A binder at this site on a Crp/Fnr family transcriptional regulator from Desulfitobacteriaceae faces a mixed surface. Glutamates, an arginine and exposed loop backbone lie beside aromatic and aliphatic side chains, and covering polar groups costs energy unless they find new partners. The binder is a nanobody, numbered sequentially along its chain, as is the target. All structures and binding outcomes here are predictions, with no affinity measurements behind them.

Target: MLISNSQMDLQWIERPVRDIVVRHTLSKGTKVRFKKRTVIIEEGSIVQHAYVIFKGWAAYYLSNPCGQARIASLVGPLRSFGLGPALDQLPVKVSIVAVEDCEMYRVSRSDLIQAMQEDVNFGIEMVSVVNMRVRSILEGANIFSSLSTPEQRLIYYFISLLQSEGVKEDGEWYALPVNLCHEQIGEIIDTSRITVCRMFNRFKQTEKLKMEHNRIYIHKKFVENYLRTELLSSFLL

Starting nanobody: DVQLQASGGGSVQAGGSLRLSCVASQNIFRFSTLGWYRQVPGSQRERVALILKSIIDYAGSVEGRFTISRDNAKNSIYLQMNNLKPEDSAVYYCRAASGRAYWGQGTQVTVSS

Co-folded model of the target and the binder:
Amino acid sequence: MLISNSQMDLQWIERPVRDIVVRHTLSKGTKVRFKKRTVIIEEGSIVQHAYVIFKGWAAYYLSNPCGQARIASLVGPLRSFGLGPALDQLPVKVSIVAVEDCEMYRVSRSDLIQAMQEDVNFGIEMVSVVNMRVRSILEGANIFSSLSTPEQRLIYYFISLLQSEGVKEDGEWYALPVNLCHEQIGEIIDTSRITVCRMFNRFKQTEKLKMEHNRIYIHKKFVENYLRTELLSSFLL
Amino acid sequence: DVQLQASGGGSVQAGGSLRLSCVASQNIFRFSTLGWYRQVPGSQRERVALILKSIIDYAGSVEGRFTISRDNAKNSIYLQMNNLKPEDSAVYYCRAASGRAYWGQGTQVTVSS
């Protein structure tokens, strides 16, 4: 198998938090639920809670000076958001939107501080989580400059999801772990919704991609060909 | 610096409608996030409606009754409020953000039973 579960920092996708964060979150946090398309944190706000996701996916939306927004990161089960902003109390630069129905625990700023006072290893892991996001952004910037076409970026994005969540196989297909619309995919890979639609139609016609029950499947051979020829070379640069 | 001017508030009987307007001093297409908030004295300001790109998010208490919209040519954000209830009475504020947030001064909505 060319695709493996990896702890590498990947553009858009972060590794899960360690168990110590989960334990403190369950102990001190409050369960909350968000429907798909809910804006959980809006840019410019001061955040009072950190969150750990247990079910579903959320996206970091980052705006540019022209009023456009891109998805800078995806956070799935056992990932966190809001840790840094809850502690520093400065206005956030991102919006965080549920892209699926989500189940999370939220932890207040005061409970985060208490957890750090009670357990230095929780504090160390919190710093690691923040640094993980920085590494993901830096690695993404490095790799993104090497992937010049929307198709290359799309396939890298699919591979990143499969590597971070573990491969789920269904015959000759890999199943993607999150449902995103064409507009959201365009916001991830920095291209128009129309370009994404055209790529998807072409891939469906050539049996490289299929959609079933609102889930995206990508053919194993299509992914594996990319791993052998294009993605490995980008890791050497 | 961006200034936002909210208007369109007033008094209306329950079941009535109002349309709030918010005019920006500069082009609103430069903002990724546009929204309406409301505040009742003694409570925290709560989000009513938000536009983020194609995502439109409403508070559960107003979904189906309120509609947020924008007109980039007029640098305006709107909130159409239908089937108003006494609990909708509040000062309504518009907001525009793209990293930094700007707020309108608010417009009073009073819904009598």
């Amino acid at each position: 198998m060319l695709i493996s579960n990896s702890q590498m920092d990947l553009q858009w996708i972060e590794r899960p938090v360690r168990d110590i964060v989960v334990r403190h979150t369950l102990s001190k946090g409050t369960k909350v639920r968000f429907k798909k398309r809910t804006v959980i944190i809006e840019e410019g706000s001061i955040v009072q809670h950190a969150y750990v996701i247990f079910k579903g996916w959320a996206a970091y939306y980052l705006s540019n000076p022209c009023g456009q927004a891109r998805i800078a990161s995806l956070v799935g089960p056992l990932r966190s958001f809001g840790l840094g902003p809850a502690l520093d109390q400065l206005p956030v630069k991102v919006s965080i939107v549920a892209v699926e129905d989500c189940e999370m625990y939220r932890v207040s700023r005061s409970d985060l501080i208490q957890a750090m006072q009670e357990d230095v290893n929780f504090g160390i892991e919190m710093v690691s989580v923040v640094n993980m996001r920085v590494r993901s952004i830096l690695e993404g910037a490095n790799i993104f400059s090497s992937l010049s076409t929307p198709e290359q970026r799309l396939i890298y994005y699919f591979i990143s999801l499969l590597q971070s969540e573990g491969v789920k196989e269904d015959g000759e297909w890999y199943a993607l772990p999150v449902n995103l619309c064409h507009e959201q995919i365009g916001e991830i890979i920095d291209t128009s919704r129309i370009t994404v639609c055209r790529m998807f139609n072409r891939f469906k016609q050539t049996e490289k991609l299929k959609m079933e029950h609102n889930r995206i499947y990508i053919h194993k051979k299509f992914v594996e060909n990319y791993l052998r020829t294009e993605l490995l070379s980008s890791f050497l640069l | 610096d961006v200034q936002l001017q909210a208007s369109g508030g007033g008094s209306v009987q329950a079941g009535g409608s109002l349309r709030l307007s918010c005019v920006a001093s500069q082009n609103i297409f430069r903002f990724s996030t546009l929204g309406w908030y409301r505040q009742v004295p003694g409570s925290q300001r709560e989000r009513v409606a938000l536009i983020l790109k194609s995502i439109i998010d409403y508070a559960g208490s107003v979904e189906g009754r309120f509609t947020i919209s924008r007109d980039n040519a007029k640098n305006s954000i709107y909130l159409q409020m239908n089937n108003l209830k006494p609990e909708d009475s509040a000062v309504y504020y518009c907001r525009a953000a793209s990293g930094r947030a700007y707020w309108g001064q608010g417009t009073q909505v009073t819904v009598s039973s």

## R30N

Predicted affinity for R30N stays about the same. The binder's Arg30, in CDR1, hydrogen-bonds backbone to backbone with target Gly67, whereas Asn30 only grazes that loop. The bond seems dispensable, and the starting design remains the running best.

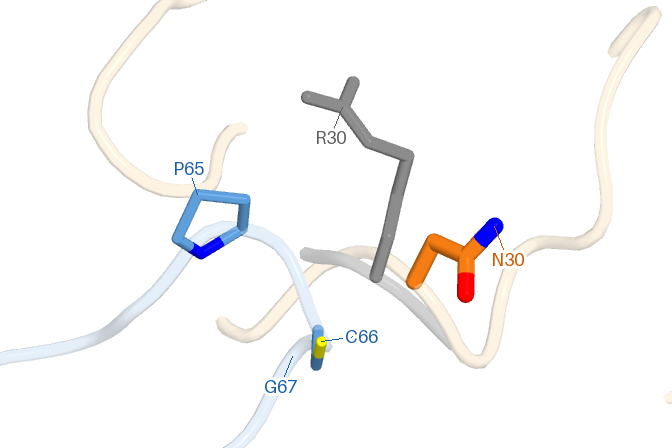
R30N beside target Pro65, Cys66 and Gly67, with the old side chain gray, the new one orange and the target blue. The close-ups each come from a single predicted structure, whose polar contacts are dashed; the text goes by what most predictions agree on, which may be fewer bonds.

## F29T+D57N

In this binder, F29T+D57N is predicted to improve binding. CDR1 position 29 hardly touches the target either way. In CDR2, Asn57 keeps the aspartate's hydrogen bond to the backbone of target Val39 and adds one to that of Arg37. An amide can donate as well as accept hydrogen bonds, which may explain the gain, though neither edit is tested alone. This mutant becomes the running best.

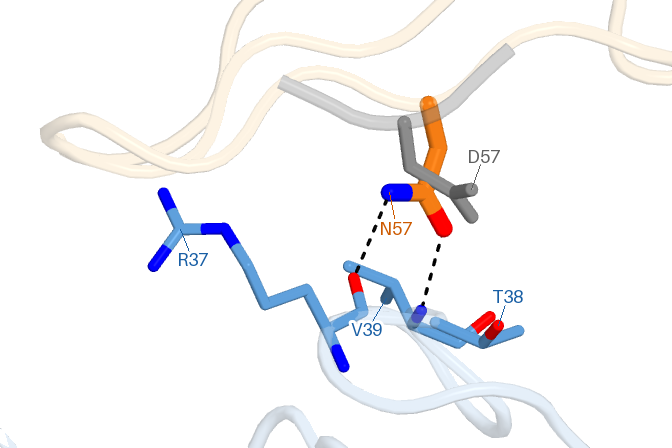
D57N with target Arg37, Thr38 and Val39.

## L52E+G99K

The short version for L52E+G99K: likely much worse binding. The binder's Leu52 rests against target Tyr61, while Gly99 in CDR3 bonds through its backbone to target Glu43, Gly44 and Ser63. The mutant has no reliable pose. Burying a charge or crowding the glycine's close approach could each be responsible.

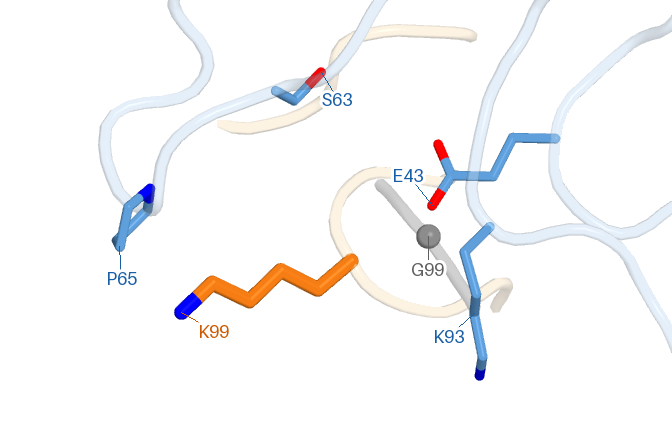
G99K with target Glu43, Ser63, Pro65 and Lys93.

## I55R

With I55R, the binder is predicted to hold the target far less tightly. Its Ile55 in CDR2 nestles against target Arg37, Tyr61 and Val97, and with arginine no dependable complex emerges. A long, charged side chain probably suits this largely nonpolar patch poorly, especially beside another arginine.

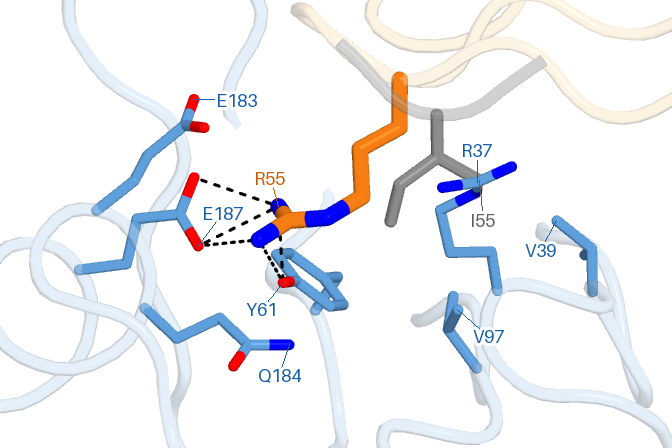
I55R with target Arg37, Tyr61, Val97 and their neighbors.

## R30S+N57D

Predicted affinity for R30S+N57D goes down. The binder's Ser30 loses the backbone bond to target Gly67, and Asp57 gives up the bond to the backbone of target Arg37. Since R30N lost the same Gly67 bond harmlessly, suspicion falls on position 57, without proof. The running best keeps Arg30 and Asn57.

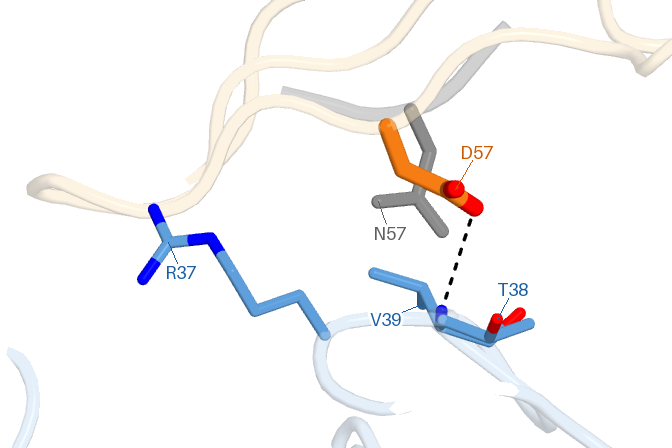
N57D with target Arg37, Thr38 and Val39.

## S98L

Introducing S98L improves modelled binding. The binder's Ser98 in CDR3 hydrogen-bonds to the backbone of target Asn64, while Leu98 merely brushes Glu43 and Ser63, so local contacts do not explain the gain. Shifts elsewhere may matter: binder Thr33 switches its hydrogen bond from target Glu43 to Glu42, and binder Lys53 reaches the backbone of target Gly67. Leu98 joins the running best.

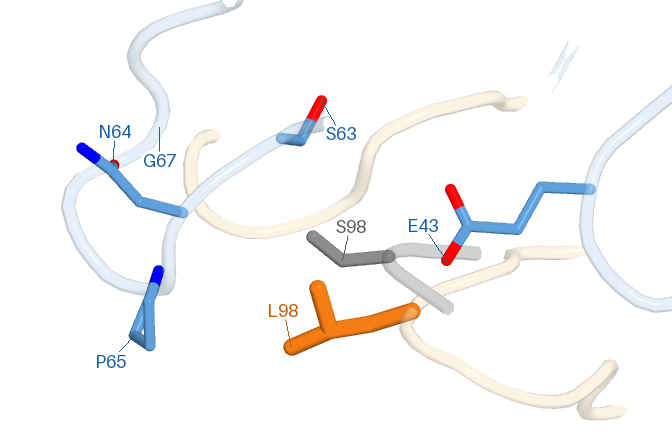
S98L with target Glu43, Ser63, Asn64, Pro65 and Gly67.

## I55N+R95I

For I55N+R95I, expect much weaker binding. The binder's Arg95 in CDR3 forms a salt bridge with target Glu42 and a hydrogen bond to the backbone of Glu43, and isoleucine can supply neither. Asn55 meanwhile replaces nonpolar packing with a polar group. The model cannot place this mutant with confidence, and either edit could be the cause.

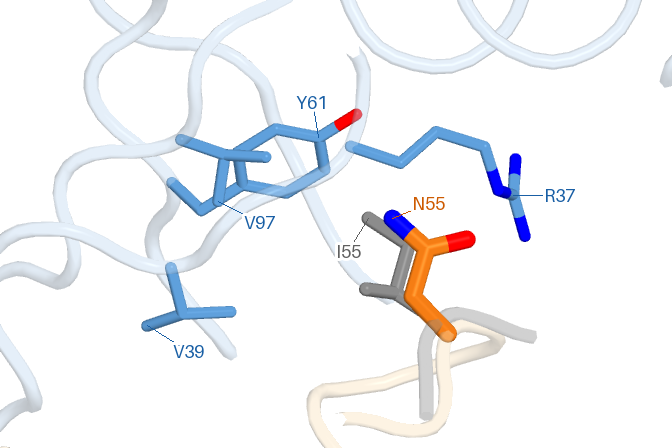
I55N laid onto the earlier design's pose, with target Arg37, Val39, Tyr61 and Val97.

## L52V+L98P

With L52V+L98P, the binder appears far weaker in the prediction, and its pose is uncertain. Valine may be too short to reach target Tyr61 as the binder's Leu52 does. Leu98 has little contact to lose, but proline restricts the backbone and could distort CDR3.

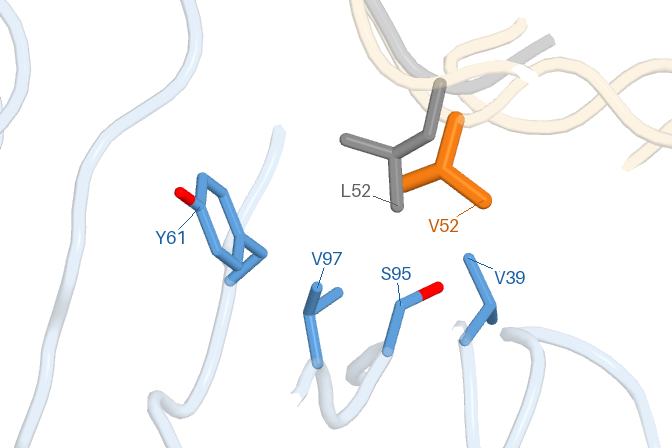
L52V with target Val39, Tyr61, Ser95 and Val97.

## S54T+R95S

Predicted affinity for S54T+R95S falls sharply, and no trustworthy pose remains. The binder's Ser54 in CDR2 hydrogen-bonds to target Glu183 and, through its backbone, to Arg37. Threonine retains the hydroxyl but adds bulk. Ser95 cannot form the salt bridge to target Glu42, the larger chemical change and plausibly the costlier.

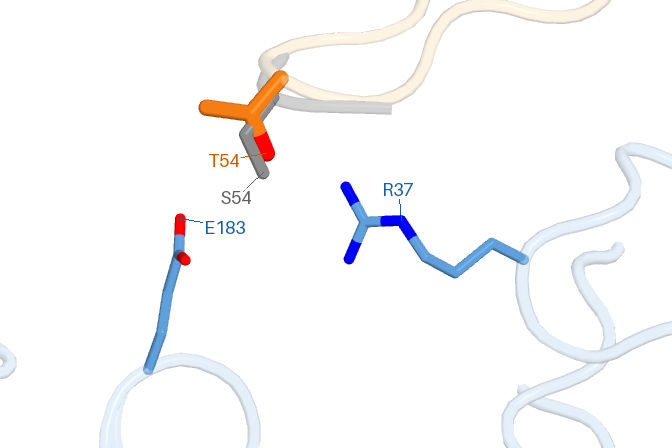
S54T with target Arg37 and Glu183.

## L50A+L98R

Introducing L50A+L98R is predicted to impair binding severely. The binder's Leu50 in CDR2 lies against target Val39 and Glu42, whereas Ala50 only skims Glu42. Arg98, like the leucine before it, makes glancing contact, with no salt bridge to target Glu43. Lost packing is a reasonable explanation, though a bulky unpaired charge may contribute.

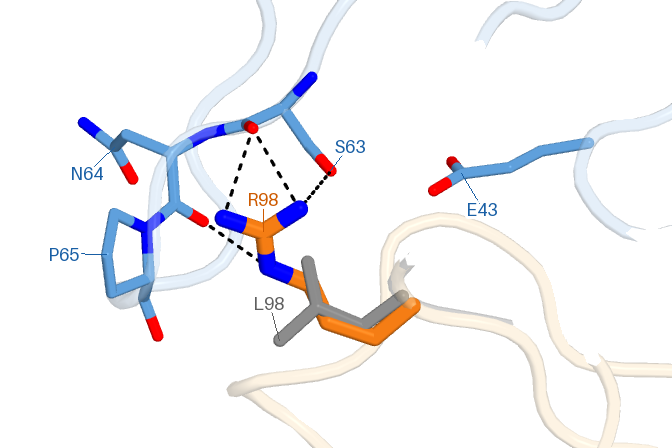
L98R with target Glu43, Ser63, Asn64 and Pro65.

## A97R+G99E

The short version for A97R+G99E: likely a large loss of binding. The binder's Ala97 sits against target Glu43, and the backbone of Gly99 bonds to target Glu43 and Lys93. Opposite charges are available for both new side chains, yet no convincing pose results. This stretch of CDR3 may simply lack room.

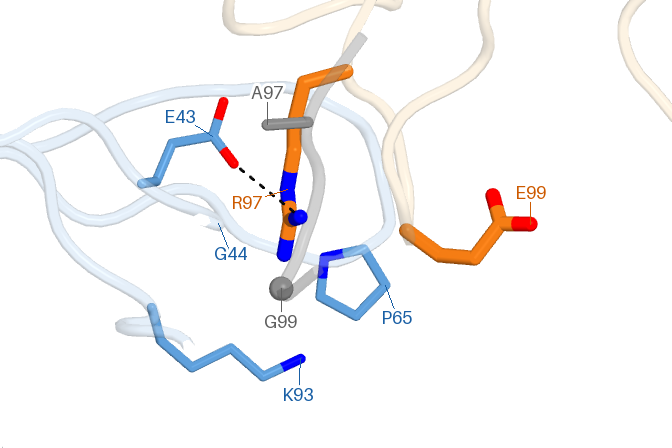
A97R+G99E with target Glu43, Gly44, Pro65 and Lys93.

## S54D+L98N

With S54D+L98N, the binder is predicted to grip the target more tightly. Its Asp54 forms a salt bridge with target Arg37, although the serine's hydrogen bond to Glu183 gives way to a close approach of like charges. Asn98 restores the bond to the backbone of target Asn64 that leucine lacked. In CDR1, Ser32 and Thr33 regain bonds to target Ser63 and Glu43, respectively. The new pairings presumably outweigh the repulsion, and both edits enter the running best.

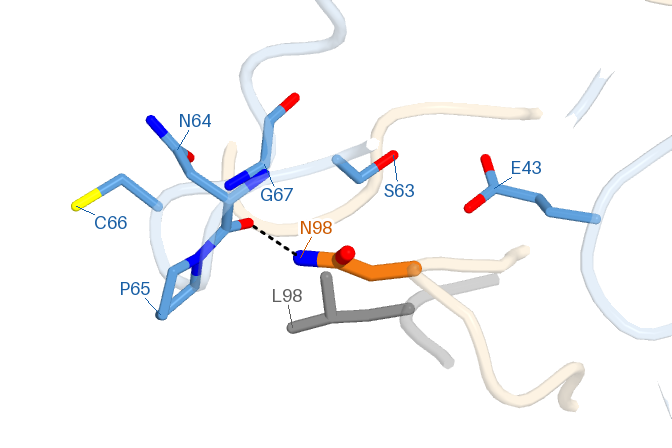
L98N with target Glu43 and the stretch from Ser63 to Gly67.

## S32G+K53F

Predicted affinity for S32G+K53F drops. The binder's Gly32 lacks the serine's hydrogen bonds to target Glu43 and Ser63. In CDR2, Phe53 still contacts target Tyr61 and Ala69, but forfeits the lysine's salt bridge to Glu187 and its bond to the Ala69 backbone. The new polar contacts of binder Asp54 and Asn98 also disappear. Aromatic packing apparently cannot cover these combined losses.

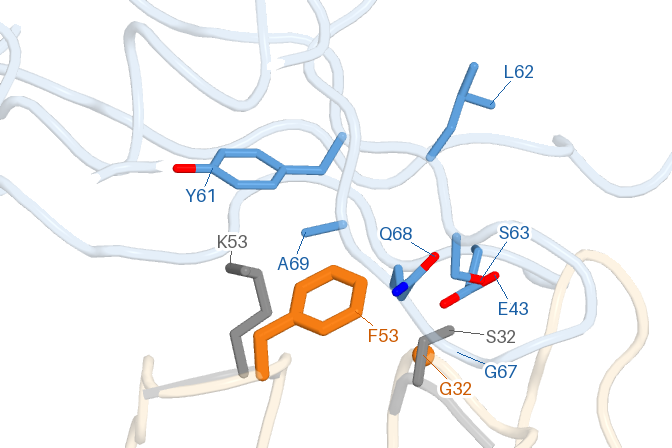
S32G+K53F with target Glu43, Tyr61, Ser63, Ala69 and nearby residues.

## F31W+R95A

Introducing F31W+R95A greatly impairs modelled binding and leaves the pose unresolved. The binder's Phe31 in CDR1 scarcely meets target Gly67, though a larger ring could disturb its own loop. Ala95 again removes the charged partner of target Glu42, this time with Ser54 already replaced and Ile55 intact.

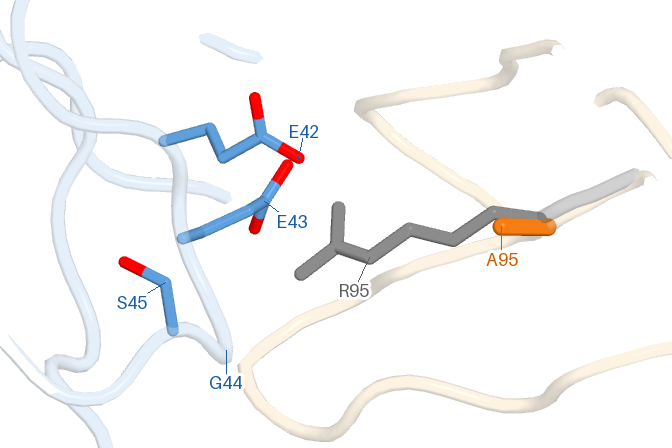
R95A laid onto the earlier design's pose, with target Glu42, Glu43, Gly44 and Ser45.

## R95N

For R95N, expect much worse binding. The binder's Asn95 makes no stable target contact, losing the arginine's links to Glu42 and Glu43. Binder Lys53 and Ile55 also lose packing against target Tyr61 and Val97, respectively. This edit isolates position 95: polarity alone seems insufficient without arginine's reach and charge, consistent with the earlier replacements there.

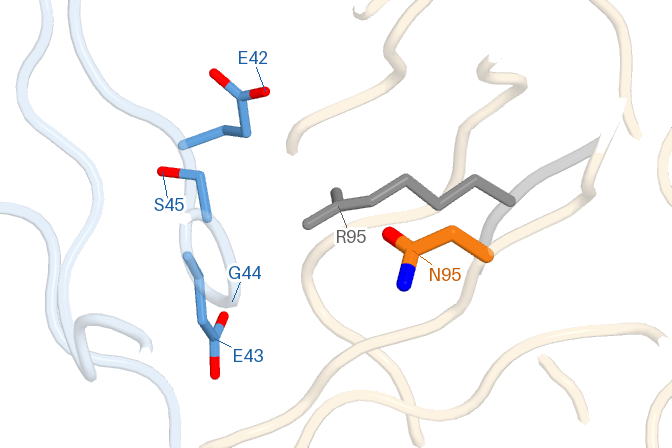
R95N with target Glu42, Glu43, Gly44 and Ser45.

## What this target wants

The best design overall carries F29T+S54D+D57N+S98N. It has a confidently modelled interface and is predicted to bind far better than the start.

Final nanobody: DVQLQASGGGSVQAGGSLRLSCVASQNITRFSTLGWYRQVPGSQRERVALILKDIINYAGSVEGRFTISRDNAKNSIYLQMNNLKPEDSAVYYCRAANGRAYWGQGTQVTVSS

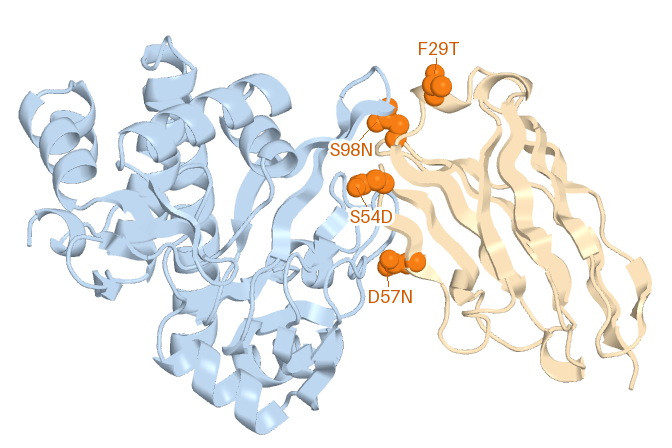
The final complex, with the target pale blue, the binder pale orange and side chains that differ from the start as orange spheres.

The predictions favor a long, positive side chain at binder position 95, facing target Glu42, and a compact hydrophobic one at 55, against target Arg37 and Val97. Single edits support both. Binder Tyr37 and Arg47 in the framework also engage Glu42, and Thr33 bonds to Glu43, though none is varied.

Paired edits suggest, less firmly, keeping the binder's Leu50 and Leu52 for packing, Ser32 for hydrogen bonding and Lys53 for target Glu187. They also favor Asp54 beside target Arg37 and an amide at 57 facing target backbone. Binder position 30 tolerates asparagine, and 98 accepts serine, leucine or asparagine.

The predictions argue against shortening or neutralizing the binder's Arg95, putting charge into the nonpolar contacts at 52 and 55, and, more tentatively, placing proline at 98 or large side chains at 97 and 99.